How does a binder hold on to a surface that is mostly loop? The site we are looking at, on a bacterial chorismate mutase, mixes exposed backbone and charged side chains with a few greasy residues. A partner has to cover the nonpolar parts while replacing the water it strips from the polar ones.

Here is the target: MLVRGIRGATTAEANTREAILDATRELFAALIEANNIDHELVASVIFSTSPDLNAEFPAVAAREAGWTDVALMCGHEMGVPGSLQRCVRILIYVNTDLRLSELKHIYLRGAQVLRPDLVPGAASTPPSDAPPSTGAGSTSSTAT

And here is our starting nanobody: EVQLVESGGGLVQAGGSLRLSCVASGITISDNVMAWYRQPPGNERDWVATIMGDRKAYADSVKGRFTVSRDNAKNTLYLQMNSLEPEDTATYYCWDDNNNIWGQGTLVTVSS

In silico complex, binder last:
């Protein structure tokens, strides 16, 4: 088994406890289902929000799902001007046999604009029937 | 006062096209993350498209049919809607993510 990072992003409708948790629950469930994540193999989960979302800790969604014995951390991401607001991100560190190309990174709602393959002039392959390449051997500066 | 005003909605037959406009006043939208949402009758508001800088993203249900764009000189956001289907019937809303502002909405009705 290797340690892999699986990431996702979504948007909350408002800076309220309910809206943050609704968005986080949806994204969290989607990440788990798409990657068949066994919580026993999870090393940690990092949650971040854009600075405008501060009404609740998104990690509460994971505790509600029974992940009370997994290391969870919440923070704000950098407040870069013009960046997507109302954004919730999740990074799951998991022990798995999955290869980088087999990981399913999940972008929901308005956060779909953050997909790396949407960057104009990026070194992605032309649109085709071929599956997406593994998460680029060289990291671009935009994981998000 | 800051406002977003949508226009261009109306009744159109299936297979038709419409272009929605959202004119911003009191703010400049050129550097903002802008989006279109729609609310079908009796349903919750659904995300349609987002524009951030040169990046554009679309809901799966509209990919290939809808195009979001903006004209910074006119401070206007557009949604070009082609190959319209009855399921596209909704009130369409313009959203400025950075200022947390909704427009008033414009109704689009697609008849079969």
């Amino acid at each position: 088994m290797l340690v892999r990072g699986i990431r996702g992003a979504t948007t909350a409708e408002a800076n309220t406890r309910e809206a943050i948790l609704d968005a986080t629950r949806e994204l969290f469930a989607a990440l788990i289902e798409a990657n068949n994540i066994d919580h026993e193999l999870v090393a940690s989960v990092i949650f971040s929000t854009s600075p405008d979302l501060n009404a609740e800790f998104p990690a509460v969604a994971a505790r509600e799902a029974g992940w009370t014995d997994v290391a969870l951390m919440c923070g704000h991401e950098m407040g870069v001007p013009g960046s997507l607001q109302r954004c919730v991100r999740i990074l799951i560190y998991v022990n798995t046999d999955l290869r980088l190309s087999e990981l399913k990174h999940i972008y929901l709602r308005g956060a779909q604009v953050l997909r790396p393959d949407l960057v104009p002039g990026a070194a992605s392959t032309p649109p085709s029937d071929a599956p997406p390449s593994t998460g680029a051997g060289s990291t671009s500066s935009t994981a998000t | 006062e800051v406002q977003l005003v949508e226009s261009g909605g109306g009744l159109v037959q299936a297979g038709g096209s419409l272009r929605l406009s959202c004119v911003a006043s009191g703010i400049t939208i050129s550097d903002n993350v802008m989006a279109w949402y729609r609310q079908p009758p009796g349903n919750e508001r659904d995300w349609v498209a987002t524009i951030m800088g040169d990046r554009k993203a679309y809901a799966d249900s509209v990919k290939g049919r809808f195009t979001v764009s903006r004209d910074n000189a006119k401070n206007t956001l557009y949604l070009q809607m082609n190959s319209l289907e009855p399921e596209d019937t909704a009130t369409y809303y313009c959203w400025d993510d950075n200022n947390n502002i909704w427009g008033q909405g414009t109704l689009v009705t697609v008849s079969s």

We number sequentially along each chain, without an antibody scheme. Every structure here is a model, and every verdict on whether binding rises, falls or holds comes from computation, not measurement.

At the start, the binder's CDR2 lies over the target's Val113 and Leu114, while CDR3 forms hydrogen bonds to the target backbone at Ser83 and Gln85. We compare each mutant with the best design so far, its parent.

## Mutant 1

We begin with serine in place of Thr50 in CDR2, plus methionine in place of Asp97 and arginine in place of Asn100 in CDR3. The predicted effect is negative. In the parent, Thr50 touches the target's Val113, Asp97 bonds to the backbone of its Gln85, and Asn100 has no lasting partner. The mutant cannot be placed reliably. Losing a methyl group or a polar side chain could matter, but we cannot separate the causes.

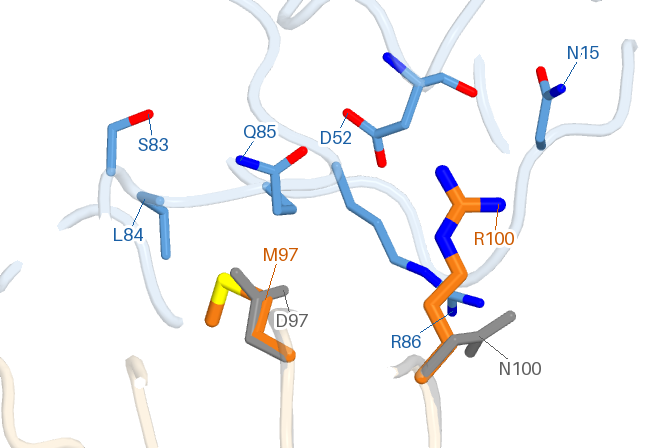
Methionine 97 and arginine 100 (orange) are laid over the parent's side chains (gray), near target residues including Gln85 and Arg86 (blue). Here and below, any dashes link polar atoms that lie close in one sampled model; the discussion ignores those that don't recur across predictions.

## Mutant 2

With glutamine in place of Asp97, the nanobody is predicted to bind far more tightly. This CDR3 residue still bonds to the target's Gln85 backbone, but now also touches Leu84 and uses its own backbone to bond with Arg86. A neutral amide probably suits this spot because it can donate hydrogen bonds and costs less to bury than a carboxylate. The binder shifts too: its Met52 trades the target's Leu114 for Ser83 and Leu84. This is our new parent.

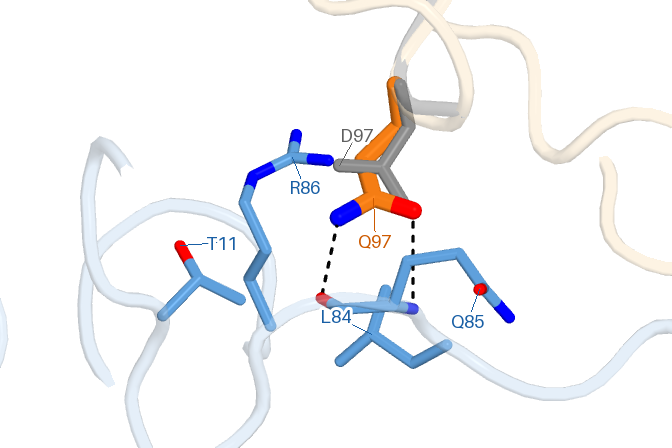
Glutamine in place of Asp97, with the old binder laid onto the new pose beside the target's Leu84, Gln85 and Arg86.

## Mutant 3

Next comes tyrosine in place of Ala57, in CDR2, and the mutant is much less likely to bind, by the model. The ring touches the target's Val113, just as alanine does. But the pose moves, and the binder's Met52 and Arg55 both lose Val113. In this setting, the extra bulk seems to displace its neighbors. We keep the parent.

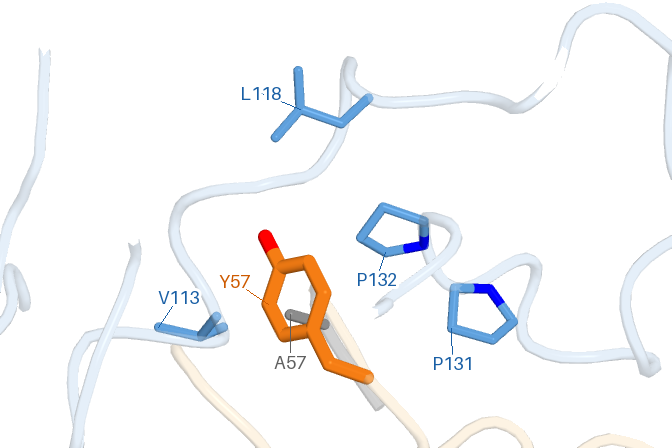
Tyrosine in place of Ala57, near the target's Val113 and Leu118.

## Mutant 4

Put asparagine in place of Gln97, and the predicted effect is strongly negative. Glutamine ties CDR3 to the target from Leu84 to Arg86; with asparagine, no dependable pose emerges. The amide is the same but the side chain is a carbon shorter, so reach may be limiting in this parent. Glutamine stays.

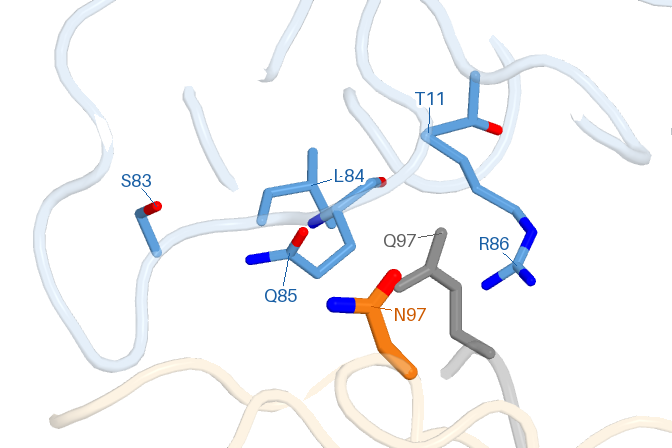
Asparagine in place of Gln97, by the target's Leu84, Gln85 and Arg86.

## Mutant 5

Serine in place of Asp54, in CDR2, gives a nanobody predicted to bind far more weakly. Asp54 has no persistent contact with the target here, yet the mutant finds no convincing position. The contacts do not explain this, and we leave the mutation behind.

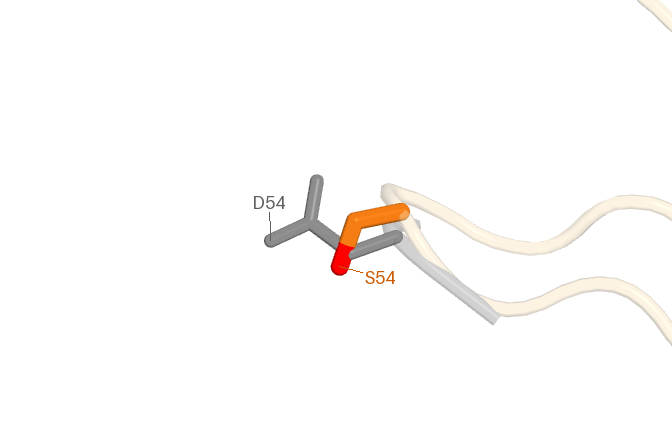
Serine in place of Asp54, laid onto the parent's pose, with no target residue near enough to draw.

## Mutant 6

Now we combine valine in place of Thr50, methionine in place of Arg55 and leucine in place of Ala59, all in CDR2. By the model, binding becomes much less likely. In the parent, Thr50 and Arg55 rest against the target's Val113, and Arg55 bonds to the backbone of Val113 and Arg115. Ala59 is free of the target. The mutant has no trustworthy pose. Methionine cannot reproduce arginine's hydrogen bonds, which is one possible cause. None of these mutations is kept.

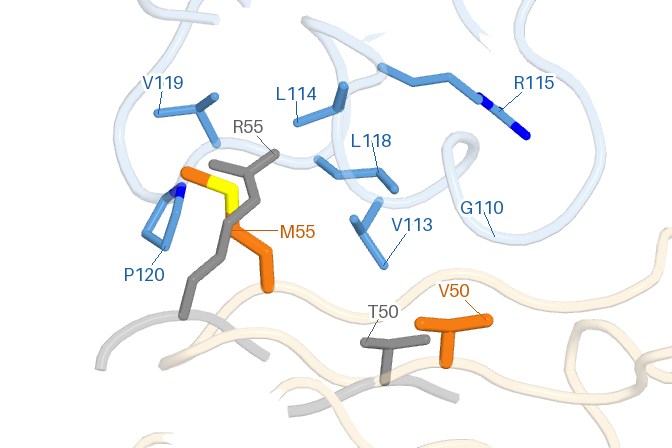
Methionine in place of Arg55 and valine in place of Thr50, near the target's Val113, Leu114 and Arg115.

## Mutant 7

This one carries threonine in place of Lys56 and tyrosine in place of Ala57 in CDR2, with asparagine in place of Gln97 in CDR3. The predicted effect is positive.

The binder moves, and Thr56 bonds to the target's Gly121 backbone and touches Ala123, where lysine had no regular partner. Tyr57 spreads beyond Val113 to Leu118 and Pro120, nonpolar surfaces that suit an aromatic ring. Asn97 preserves glutamine's contacts. The framework joins in, with Trp47 against the target's Val113 and Leu118 and Tyr37 bonded to its Arg109 backbone, although the binder's Arg55 leaves Val113.

Notice that Tyr57 and Asn97 each did badly alone. The new pose may be what accommodates them, and no single mutation earns the credit. All three enter the parent.

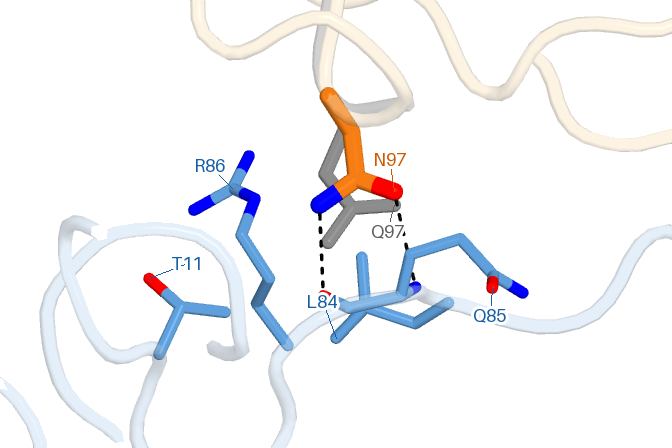
Asparagine in place of Gln97, with the old binder laid onto the new pose by the target's Leu84, Gln85 and Arg86.

## Mutant 8

With asparagine in place of Thr50, predicted binding is much weaker. Threonine sits in CDR2 against the target's Val113, and the model cannot settle on a complex without it. A more polar amide is plausibly a poor neighbor for valine. Since the earlier mutants with serine or valine also lost, threonine's particular shape and hydroxyl may both count. We retain it.

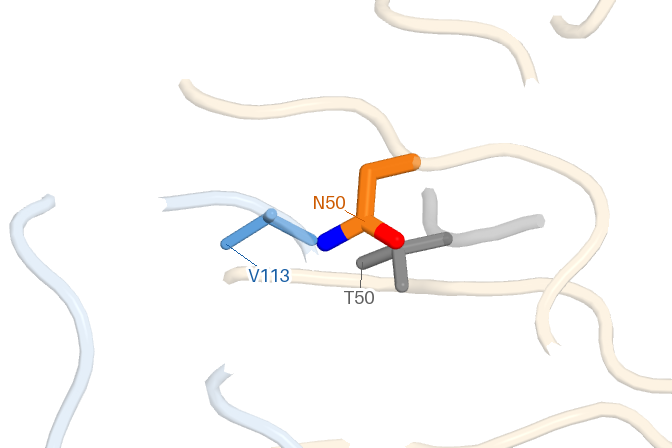
Asparagine in place of Thr50, beside the target's Val113.

## Mutant 9

Asparagine in place of Asp96, in CDR3, makes the nanobody less likely to bind, by the model. Neither residue holds a contact with the target, but the binder's Asn100 loses a hydrogen bond to the target's Glu13. Perhaps Asp96 helps arrange its own loop. The parent stands.

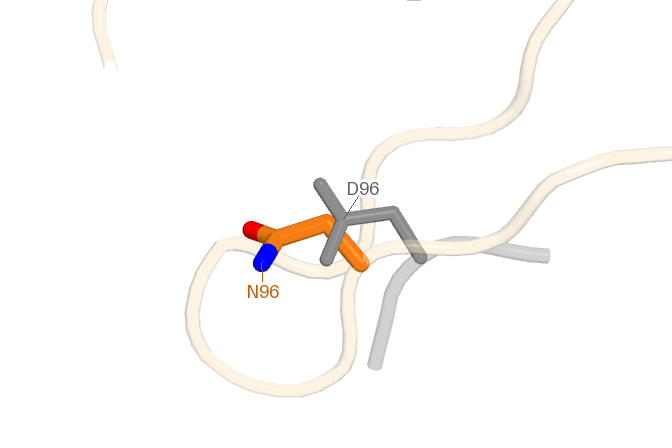
Asparagine in place of Asp96, with no target residue in drawing range.

## Mutant 10

For glycine in place of Asn100, the predicted effect is large and negative. In this parent, Asn100 of CDR3 bonds to both the side chain and the backbone of the target's Glu13, and leans on Arg86. The mutant yields no reliable complex. Glycine removes the amide and adds flexibility, either of which could loosen the loop's hold. Asn100 remains.

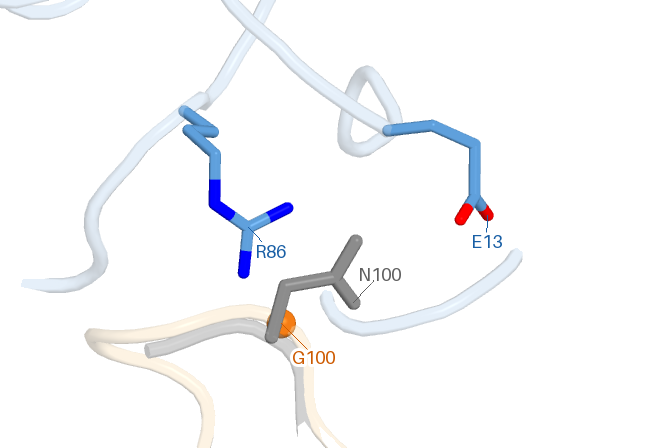
Glycine in place of Asn100, laid onto the parent's pose by the target's Glu13 and Arg86.

## Mutant 11

We return to CDR2 with asparagine in place of Gly53, and the mutant is predicted to bind more tightly. Glycine had no stable contact, whereas asparagine reaches the target's Gly82, and the binder's Met52 regains Leu84. A target glycine leaves backbone exposed, and a modest polar side chain seems to fill the space beside it. We carry this forward.

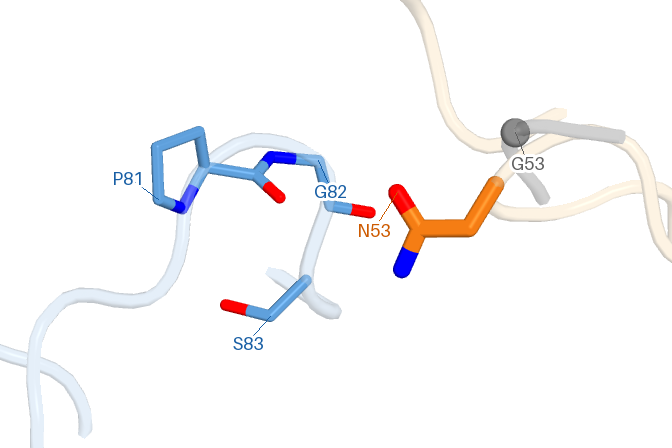
Asparagine in place of Gly53, near the target's Pro81, Gly82 and Ser83.

## Mutant 12

Take serine in place of both Asp54 and Tyr57 in CDR2, with glutamine in place of Asn97 in CDR3. The model finds binding far less likely. Gln97 keeps asparagine's contacts, but CDR2 comes loose as the pose shifts. Position 54 gives up a backbone bond to the target's Ala123 and merely grazes the end of that chain. Ser57 only brushes the target's Val113, abandoning Leu118 and Pro120, and the binder's Thr56 loses its backbone pairing with Gly121. Removing the ring is a plausible cause, though it is not isolated. The parent is unchanged.

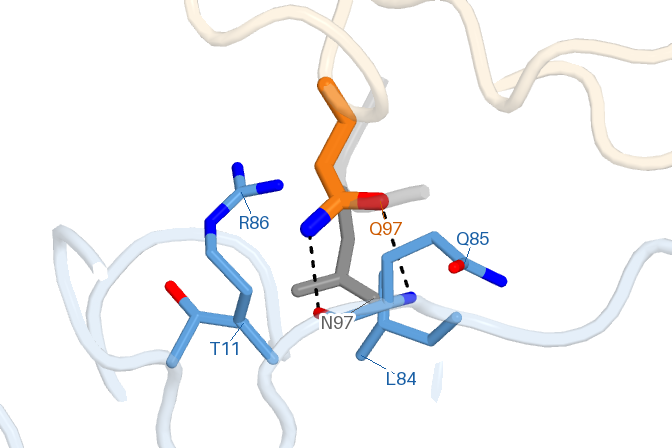
Glutamine in place of Asn97, alongside the target's Leu84, Gln85 and Arg86.

## Mutant 13

Here we have leucine in place of Met52 and tryptophan in place of Tyr57 in CDR2, and threonine in place of Asn97 in CDR3. The predicted effect is sharply negative. In the parent, Met52 bridges the target's Ser83, Leu84 and Val113, Tyr57 covers the nonpolar patch, and Asn97 holds the Gln85 backbone. The mutant has no credible pose. Each mutation reshapes a central contact, so any could be responsible, and we adopt none.

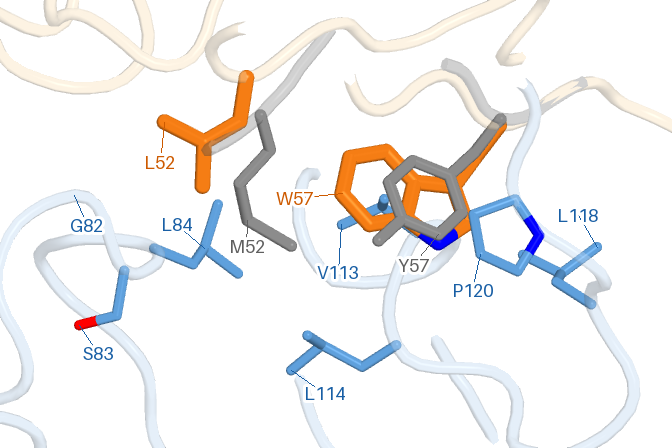
Tryptophan in place of Tyr57 and leucine in place of Met52, laid onto the parent's pose near the target's Leu84, Val113 and Leu118.

## Mutant 14

We revisit serine in place of Asp54, on its own, and the predicted effect is neutral. Both residues bond backbone to backbone with the target's Ala123, an interaction that needs no particular side chain. The same mutation was costly earlier, so its tolerance evidently depends on the surrounding design. With nothing gained, Asp54 stays.

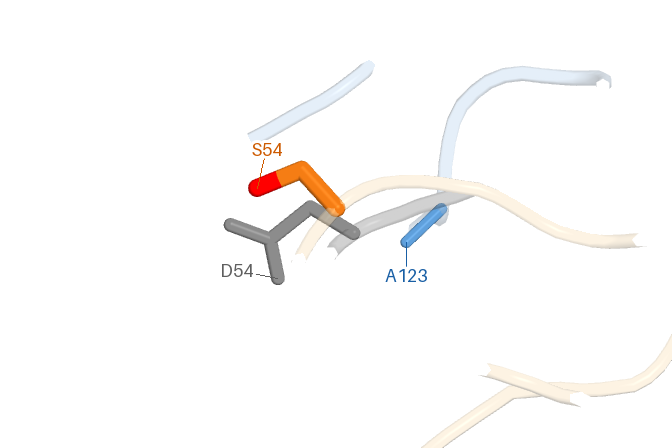
Serine in place of Asp54, next to the target's Ala123.

## Mutant 15

Now consider asparagine in place of Asp31 in CDR1, with tryptophan in place of Thr56 and glutamine in place of Tyr58 in CDR2. This mutant is more likely to bind, by the model.

Trp56 preserves the backbone pairing with the target's Gly121, lies against that glycine, and bonds to the backbone of Ala122. A flat ring suits such exposed main chain. Position 31 loses a faint contact with the target's Gly82, and position 58 still just skims Leu118. The binder's Tyr57 gains the target's Val119, and its Asp60 no longer sits near the like charge of the target's Asp117. The mutations are untested separately, and together they become the parent.

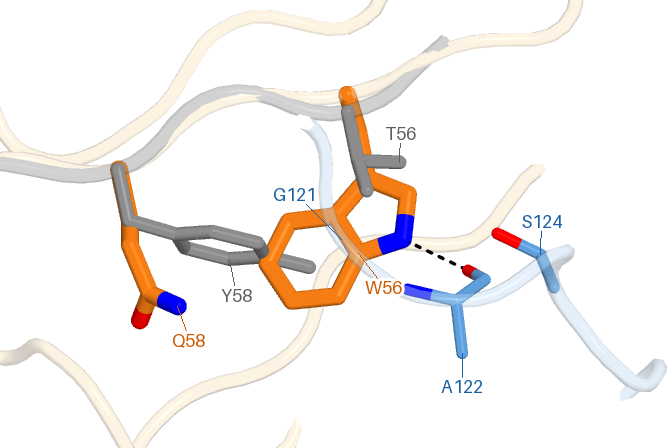
Tryptophan in place of Thr56 and glutamine in place of Tyr58, with the old binder laid onto the new pose near the target's Gly121 and Ala122.

## Mutant 16

With phenylalanine in place of Met52, in CDR2, the nanobody is predicted to bind much more weakly. The ring still meets the target's Ser83 and Val113, but the pose shifts and the binder's Asn53 loses Gly82. Flexible, unbranched methionine may fit this gap better than a rigid ring or the branched leucine we saw earlier. We keep Met52.

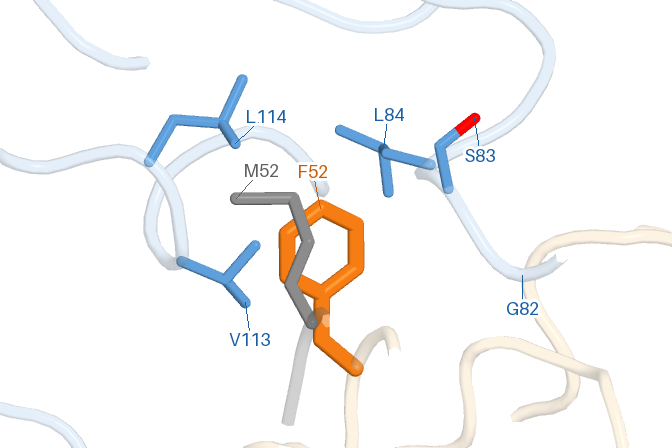
Phenylalanine in place of Met52, near the target's Gly82, Ser83 and Val113.

## Mutant 17

We try leucine in place of Thr50 in CDR2, with tyrosine in place of Trp95 and glutamine in place of Asn97 in CDR3. The predicted effect is strongly negative. Leu50 still touches the target's Val113, Gln97 keeps asparagine's contacts, and position 95 swaps contact with the target's Gly110 for a hydrogen bond to Arg86. As the binder moves, however, Tyr37, Met52 and Tyr57 lose the target's Arg109, Val113 and Val119, respectively. New hydrogen bonding apparently cannot offset the poorer fit. The parent survives.

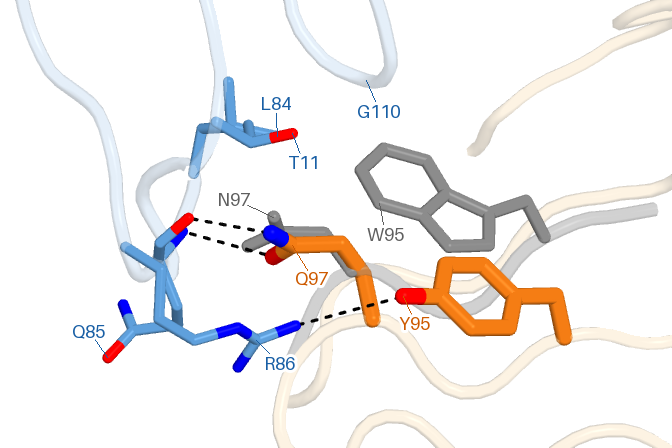
Glutamine in place of Asn97 and tyrosine in place of Trp95, near the target's Gln85, Arg86 and Gly110.

## What this target wants

The best design overall is mutant 15, predicted to bind far more tightly than our starting point: EVQLVESGGGLVQAGGSLRLSCVASGITISNNVMAWYRQPPGNERDWVATIMNDRWYQADSVKGRFTVSRDNAKNTLYLQMNSLEPEDTATYYCWDNNNNIWGQGTLVTVSS

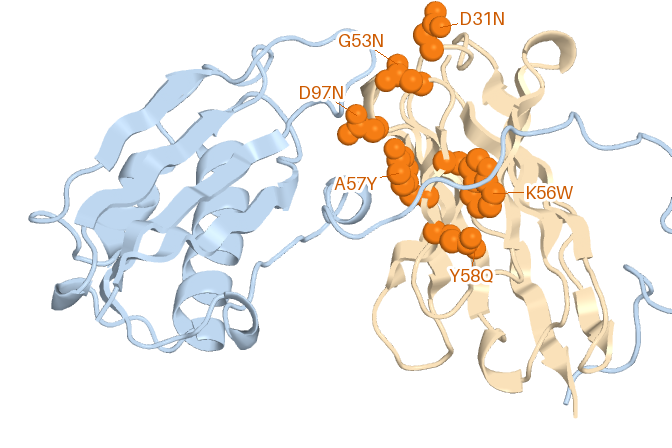
The final complex, with the target pale blue, the binder pale orange and side chains that differ from the start as orange spheres.

The predictions favor nonpolar cover for the target's Val113 and the stretch from Leu118 to Pro120, supplied by the binder's Trp47, compact Thr50, flexible Met52 and aromatic Tyr57. Beside that patch, they favor a residue at 56, here tryptophan, that pairs with the target's Gly121 backbone.

Along the polar loops, they favor neutral amides: Asn53 by the target's Gly82, Asn97 along Leu84 to Arg86, and Asn100 at Glu13. The best amide length at 97 appears to depend on the pose. The framework adds Tyr37 at the target's Arg109 backbone and a salt bridge from Asp60 to its Arg115.

The predictions argue against replacing Thr50, putting a ring at 52, removing the side chain at 100 or neutralizing Asp96. And they suggest retesting a mutation when its neighbors change, because its predicted effect can reverse in new company.